Substitutions in a nanobody designed against 4-oxalocrotonate tautomerase

Target, 4-oxalocrotonate tautomerase from Hyphomonadaceae: MPIVNFHLVEGQQTDASIKQLLIEAGEMYLDVFYPDQEPRPVARLRAFATMIKPEHFATAGVFMDEGGEHAPYFTFLALAGRPPEQHAALIKGFTDLLVKHVSCEAKMVRGMAVPIEPDLWGIGGRTASDIRKAEIEARSGT

Starting nanobody, numbered sequentially along the chain: EVQLVESGGGLVQAGGSLRLSCVASGIILRNRLNAWYRQPPGNERDWVATIVRRWIFYADSVKGRFTVSRDNAKNTLYLQMNSLEPEDTATYYCWDSKDNIWGQGTLVTVSS

Here is the predicted structure of the unmutated complex.
Amino acid sequence: MPIVNFHLVEGQQTDASIKQLLIEAGEMYLDVFYPDQEPRPVARLRAFATMIKPEHFATAGVFMDEGGEHAPYFTFLALAGRPPEQHAALIKGFTDLLVKHVSCEAKMVRGMAVPIEPDLWGIGGRTASDIRKAEIEARSGT
Amino acid sequence: EVQLVESGGGLVQAGGSLRLSCVASGIILRNRLNAWYRQPPGNERDWVATIVRRWIFYADSVKGRFTVSRDNAKNTLYLQMNSLEPEDTATYYCWDSKDNIWGQGTLVTVSS
């Protein structure tokens, strides 16, 4: 489930800094959501940036090619029922990583923990509720 | 029984420093999401800092002045508070997310 997407404006950062943002965000995401699990479920991680042309991004009604302020936006998925403190840590942490690697001010950043019901989340063509049910049955069947 | 016990609070002059300790028993703090909160007199409890694995996050009001650390051998969470201001006057609490356990608090008073 660890899926994070950063919406960034072209020209505000280098490809190298985008890669560092995504690497550190992925590590932080796994550490916050799975602090006790070894190995952490790295195969589940997706971290990516959605790049937006300056002419297609307006902050407070001012386009980026006309002097608008860079205001990155991010989303990350969380199955319903996670502790709110994990969401708060990632909201803070992804904001800090954006300020570290991207030209922006923390006050301009917006981010959302997207709550996902297990019946609505597909993994390899199956719902997360179906996969959880099978995992619970396998553990209880011993 | 799970307990978190804070210590190290006291009276300090503005510009001074204090180090708070939070000793855990009945749980192992290693890797966990732990936090410091504070409650100023007559006000709501405010978030101060969070540690989870190697990641540490700070409220803007304390960033650069406060440092969180965790000593796994002593099962103890620390808050080093430098450049203290009267606005830092509060009861400071440590918290463990997994078991939702709070300490009893330690009072910090910063005089001008």

All structures and binding effects described here were predicted by computation, and none was measured.

1. The first round changed binder Leu33 to Trp in CDR1, and Phe57 to Met and Tyr58 to Ser in CDR2. On the target, Leu33 had touched Glu85 and Gln86, Phe57 had covered Met28, Ala89, Lys92 and Gly93, and the Tyr58 backbone had hydrogen-bonded to Lys92. When binding was assessed, the variant was predicted to bind less strongly than the starting nanobody, which remained the working design. The new residues kept these contacts, and Trp33 added target Val32 and Ala89. Elsewhere, binder Arg53 lost target Pro35, and binder Arg32 replaced Lys98 in a salt bridge to target Asp36. The interface may have shifted, but no single substitution could be blamed.

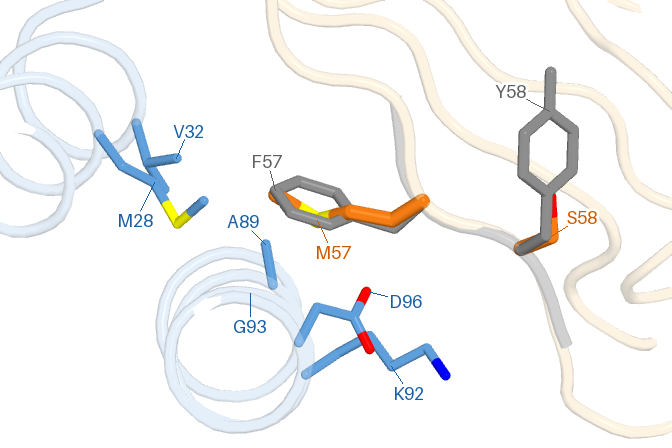
Phe57 to Met and Tyr58 to Ser near target Met28, Ala89 and Lys92, with old side chains gray, new ones orange and target residues blue. Dashes in these pictures mark polar contacts in a single prediction; only those that persist from model to model count as bonds in the text.

2. Binder Arg30 to Tyr in CDR1 was combined with Val52 to Ser and Arg54 to Ala in CDR2. Arg30 had grazed target Asp36, Val52 had rested on target Val32, and Arg54 had formed a salt bridge with target Glu27. Introduced into the binder, these substitutions severely compromised predicted affinity and were discarded. No reliable complex could be modelled, perhaps because a hydrophobic contact and a charge pair were removed together.

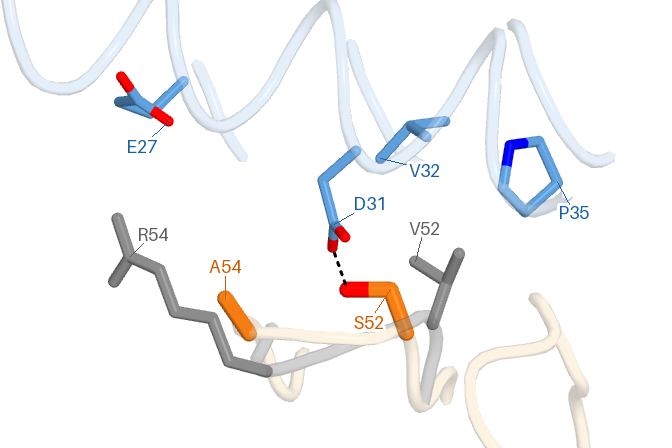
Val52 to Ser and Arg54 to Ala, with target Glu27, Asp31, Val32 and Pro35.

3. Binder Phe57 to Tyr and Tyr58 to Arg accompanied Ser97 to Asp in CDR3. The two aromatic residues had sat by target Lys92, while Ser97 had only skimmed target Pro83 and Glu85. The computed consequence for complex formation was a large loss, and the working design stood. Without a dependable binding geometry, the cause was uncertain. Burial of a hydroxyl at position 57 and repulsion between Asp97 and target Glu85 were both plausible.

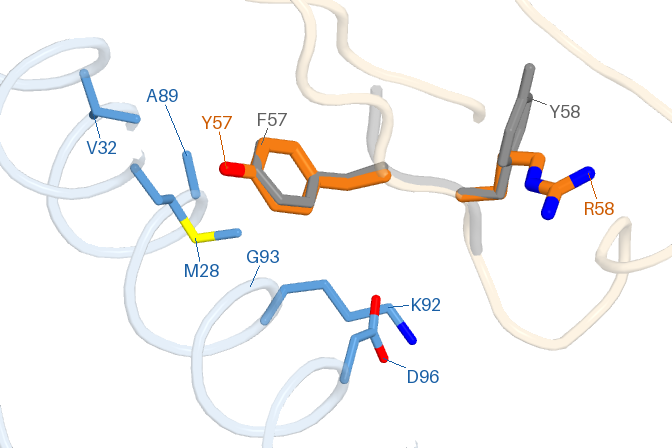
Phe57 to Tyr and Tyr58 to Arg, with target Met28, Ala89, Lys92 and Gly93.

4. Binder Arg54 to Met, made alone, replaced the salt-bridge partner of target Glu27. The prediction marked this variant as probably a worse binder, and it was set aside. Met54 made only faint contact with target Asp31, suggesting that a long side chain here also needed a positive charge.

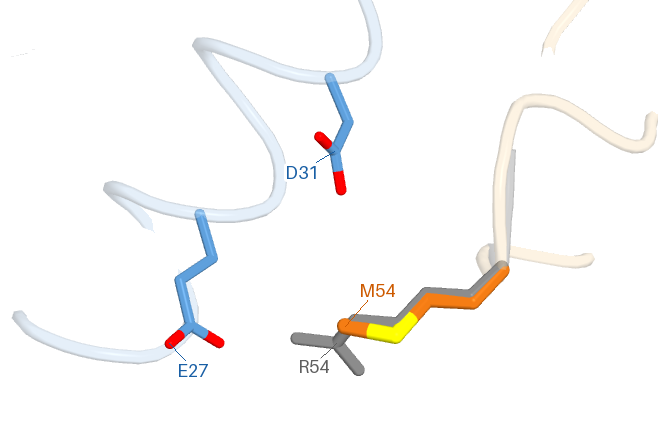
Arg54 to Met beside target Glu27 and Asp31.

5. Binder Leu33 to Phe placed an aromatic ring where leucine had met target Glu85 and Gln86. The variant was flagged as probably tighter in predicted binding and became the working design. Phe33 kept both contacts and reached target Val32 and Ala89, apparently filling the space between two helices more fully. Binder Val52 and Phe57 also gained contacts with target Pro35 and Val32, respectively, and binder Ser97 formed a hydrogen bond to target Glu85.

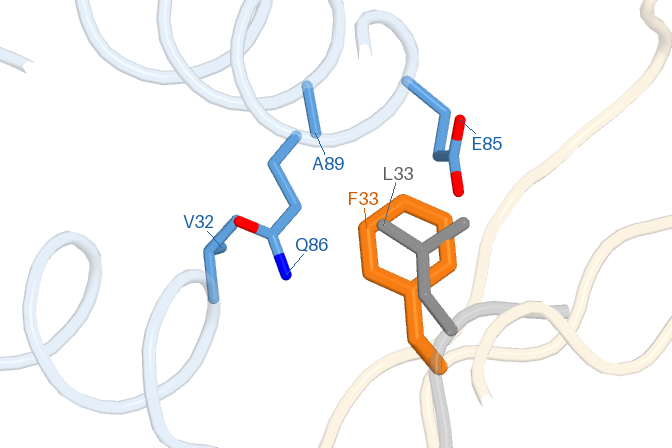
Leu33 to Phe among target Val32, Glu85, Gln86 and Ala89.

6. This round changed binder Phe33 to Lys, Val52 to Met and Trp55 to Ser. On the target, Phe33 had spanned Val32, Glu85, Gln86 and Ala89, and Val52 had touched Val32 and Pro35. Trp55, in CDR2, had lain along target Glu24, Glu27, Met28 and Asp31, hydrogen-bonding to the last. Together the substitutions gave a greatly reduced predicted affinity, and none was kept. The binder could not be placed with confidence, possibly because two large aromatic surfaces had been lost at once.

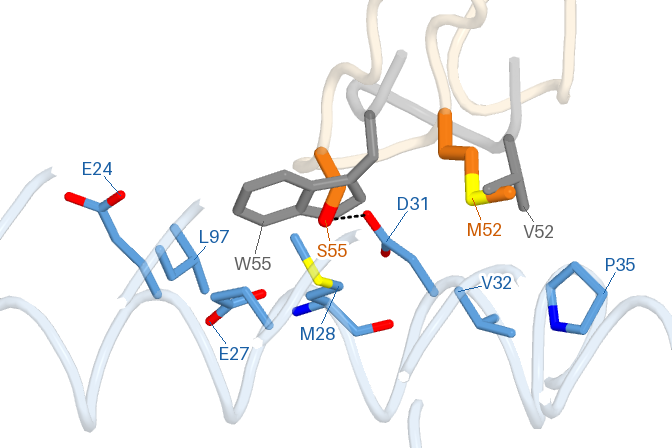
Trp55 to Ser and Val52 to Met, with target Glu24, Glu27, Met28, Asp31 and Val32.

7. Binder Phe57 to His altered the ring lying against target Met28, Val32, Ala89, Lys92 and Gly93. For complex formation, the predicted result was a large loss, so Phe57 stayed. No trustworthy arrangement of the complex emerged. A polar imidazole was presumably ill suited to this mostly nonpolar patch.

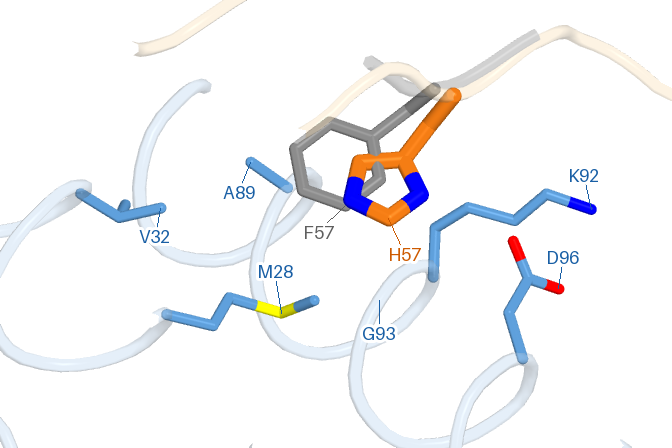
Phe57 to His, with target Met28, Val32, Ala89, Lys92 and Gly93.

8. Binder Phe33 to His made the same exchange at the ring touching target Val32, Glu85, Gln86 and Ala89. Modelling rated the variant as probably a poorer binder, and it was not adopted. His33 retained only Glu85 and Gln86, and the contacts that binder Val52 and Phe57 had gained in round 5 disappeared. This supported the inference that the benefit of phenylalanine involved the hydrophobic Val32 and Ala89 of the target.

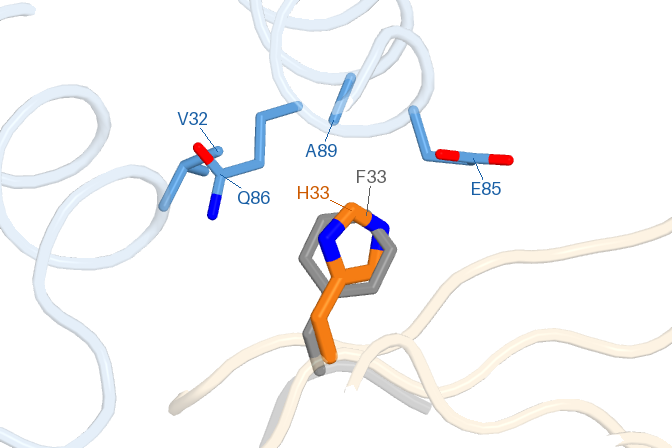
Phe33 to His among target Val32, Glu85, Gln86 and Ala89.

9. Binder Ser97 to Gln lengthened a side chain that had hydrogen-bonded to target Glu85. The prediction flagged it as probably tighter than the working design, and it was carried forward. Gln97 gave up that bond but lay against target Pro83 and Gln86, so its greater reach seemed to outweigh the loss.

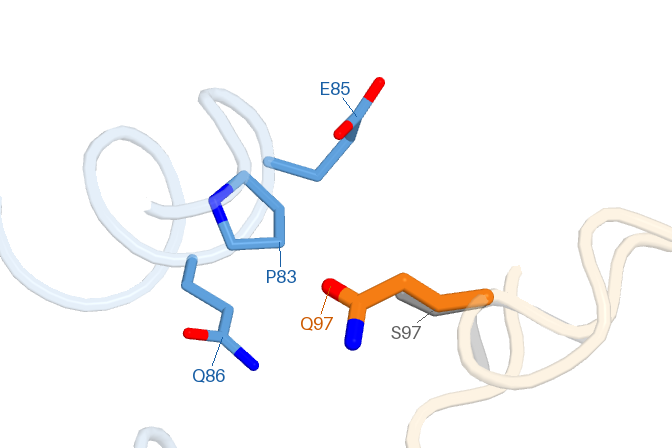
Ser97 to Gln beside target Pro83, Glu85 and Gln86.

10. Binder Tyr58 to Arg was next made alone, at a residue that by then only brushed target Lys92. Assessed for binding, the variant was expected to hold the target about as strongly as the working design, which kept Tyr58. Arg58 was equally peripheral. Binder Asn31 gained contact with target Asp36, Trp55 lost target Glu24, and Gln97 traded packing for a hydrogen bond with target Gln86. Arg58 alone was therefore unlikely to explain round 3.

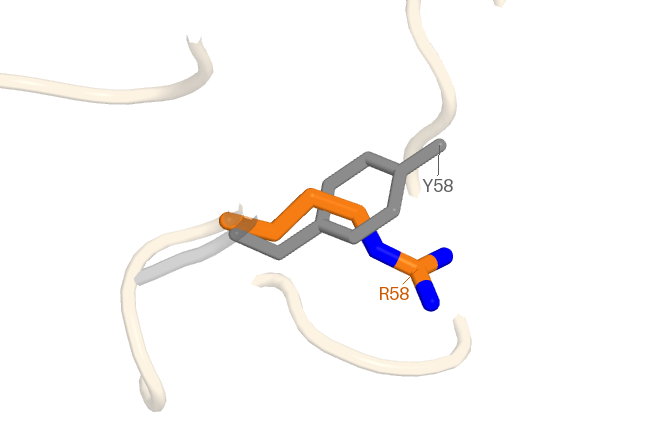
Tyr58 to Arg, with no target residue near enough to be drawn.

11. Binder Arg32 to Ser and Asn34 to Thr in CDR1 were combined with Phe57 to Leu. Arg32 had grazed target Asp36, Asn34 had made no persistent contact, and Phe57 had covered the patch around target Met28 and Ala89. Once in the binder, the substitutions improved predicted affinity, and all three entered the working design. Ser32 lightly touched target Pro35, Thr34 still lacked a steady contact, and Leu57 kept only target Ala89 and Lys92. Binder Asn31 and Gln97 changed contacts just as in the neutral round 10. The contacts did not explain the gain, nor could any one substitution be credited.

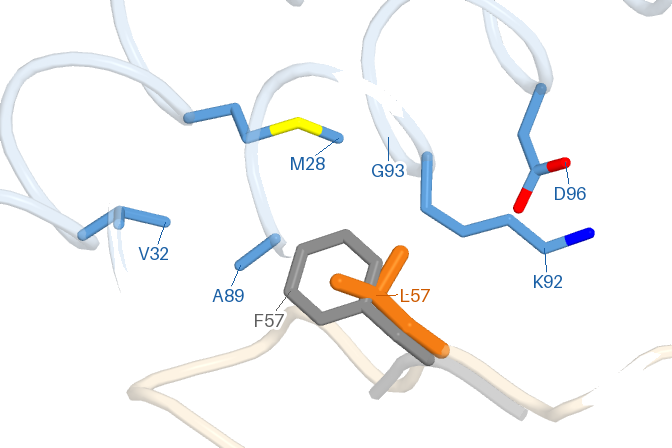
Phe57 to Leu, with target Met28, Val32, Ala89 and Lys92.

12. Binder Phe33 to Trp enlarged the ring seated among target Val32, Glu85, Gln86 and Ala89. The modelled effect on complex formation was a large loss, and Phe33 was retained. Trp33 touched the same residues, but binder Gln97 moved from target Pro83 and Gln86 to Glu85, and binder Asn31 lost target Asp36. The indole was probably too bulky and displaced its neighbours, a reading also consistent with round 1.

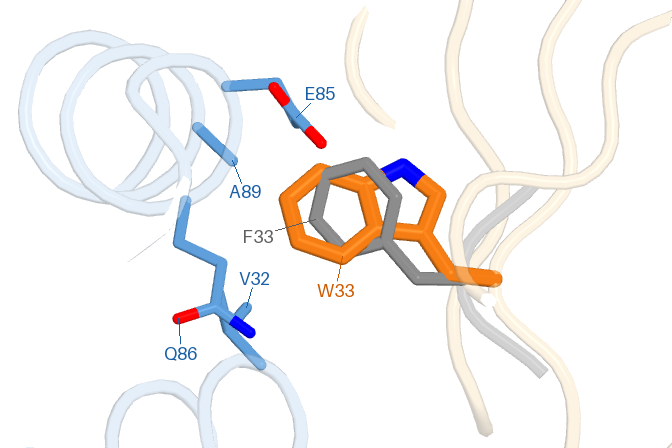
Phe33 to Trp among target Val32, Glu85, Gln86 and Ala89.

13. Binder Gln97 to Leu replaced a residue that had touched target Pro83 and hydrogen-bonded to target Gln86. It registered as probably neutral for predicted binding, and Gln97 stayed. Leu97 lay against target Pro83, Glu85 and Gln86, suggesting that packing could compensate for the missing hydrogen bond.

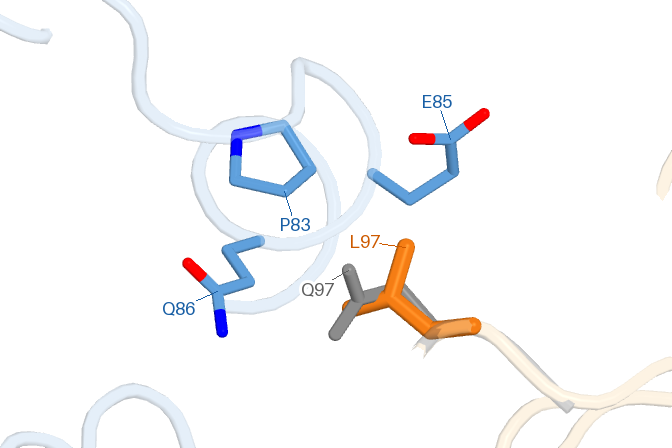
Gln97 to Leu beside target Pro83, Glu85 and Gln86.

14. Binder Arg53 to Gly removed a CDR2 side chain. On the target, it had touched Asp31, hydrogen-bonded to the Pro35 backbone and paired with Glu38, while lying near the like-charged Arg40. The variant was flagged as probably looser in computed binding and was dropped. Gly53 scarcely reached target Asp31. The arginine's attractions apparently outweighed any repulsion, although glycine may also have made the loop more flexible.

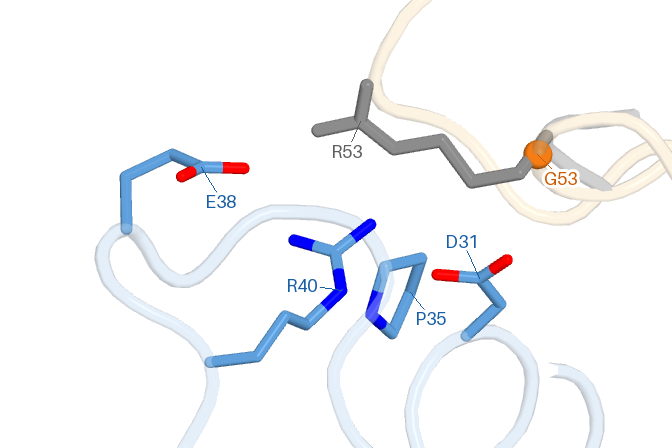
Arg53 to Gly, with target Asp31, Pro35, Glu38 and Arg40.

15. Binder Trp55 to Tyr exchanged the ring that had covered target Glu24, Glu27, Met28 and Asp31 and hydrogen-bonded to Asp31. On assessment, the variant was predicted to bind far less strongly than the working design, so Trp55 remained. Tyr55 lost target Glu24 and hydrogen-bonded to the target Met28 backbone instead of Asp31. This helix face probably favored both the breadth of the indole and the placement of its hydrogen-bond donor.

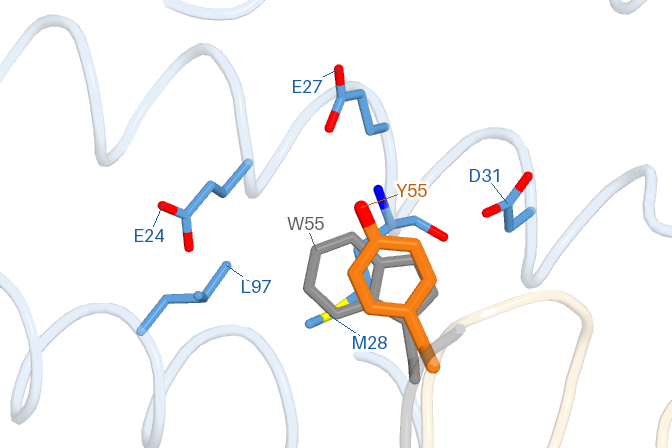
Trp55 to Tyr along target Glu24, Glu27, Met28 and Asp31.

The best design overall carried Arg32 to Ser, Leu33 to Phe, Asn34 to Thr, Phe57 to Leu and Ser97 to Gln. It was predicted to bind far better than the starting nanobody, with a confidently modelled interface.

Final sequence: EVQLVESGGGLVQAGGSLRLSCVASGIILRNSFTAWYRQPPGNERDWVATIVRRWILYADSVKGRFTVSRDNAKNTLYLQMNSLEPEDTATYYCWDQKDNIWGQGTLVTVSS

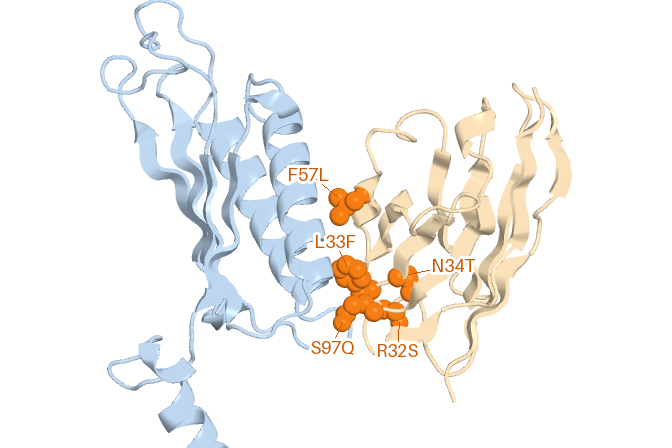
The whole final complex, with the target pale blue, the binder pale orange and side chains that differ from the start as orange spheres.

The predictions favored a binder with well-sized hydrophobic side chains against the target helices and positive charges beside its acidic residues. Binder position 55 preferred tryptophan, and position 33 preferred phenylalanine over leucine, histidine or tryptophan. Position 57 accommodated nonpolar phenylalanine or leucine, the latter tested only alongside Ser32 and Thr34. Position 97 favored a side chain long enough to reach target Pro83 and Gln86, with glutamine and leucine about equal. Arginines at binder positions 53 and 54 were favored opposite target Glu38 and Glu27. Binder Asp60, Lys63 and Lys98 formed further salt bridges with target Lys92, Asp96 and Asp36, respectively, but were never varied. The predictions argued against histidine at 33 or 57, an oversized ring at 33, a smaller ring at 55, and removal of either arginine.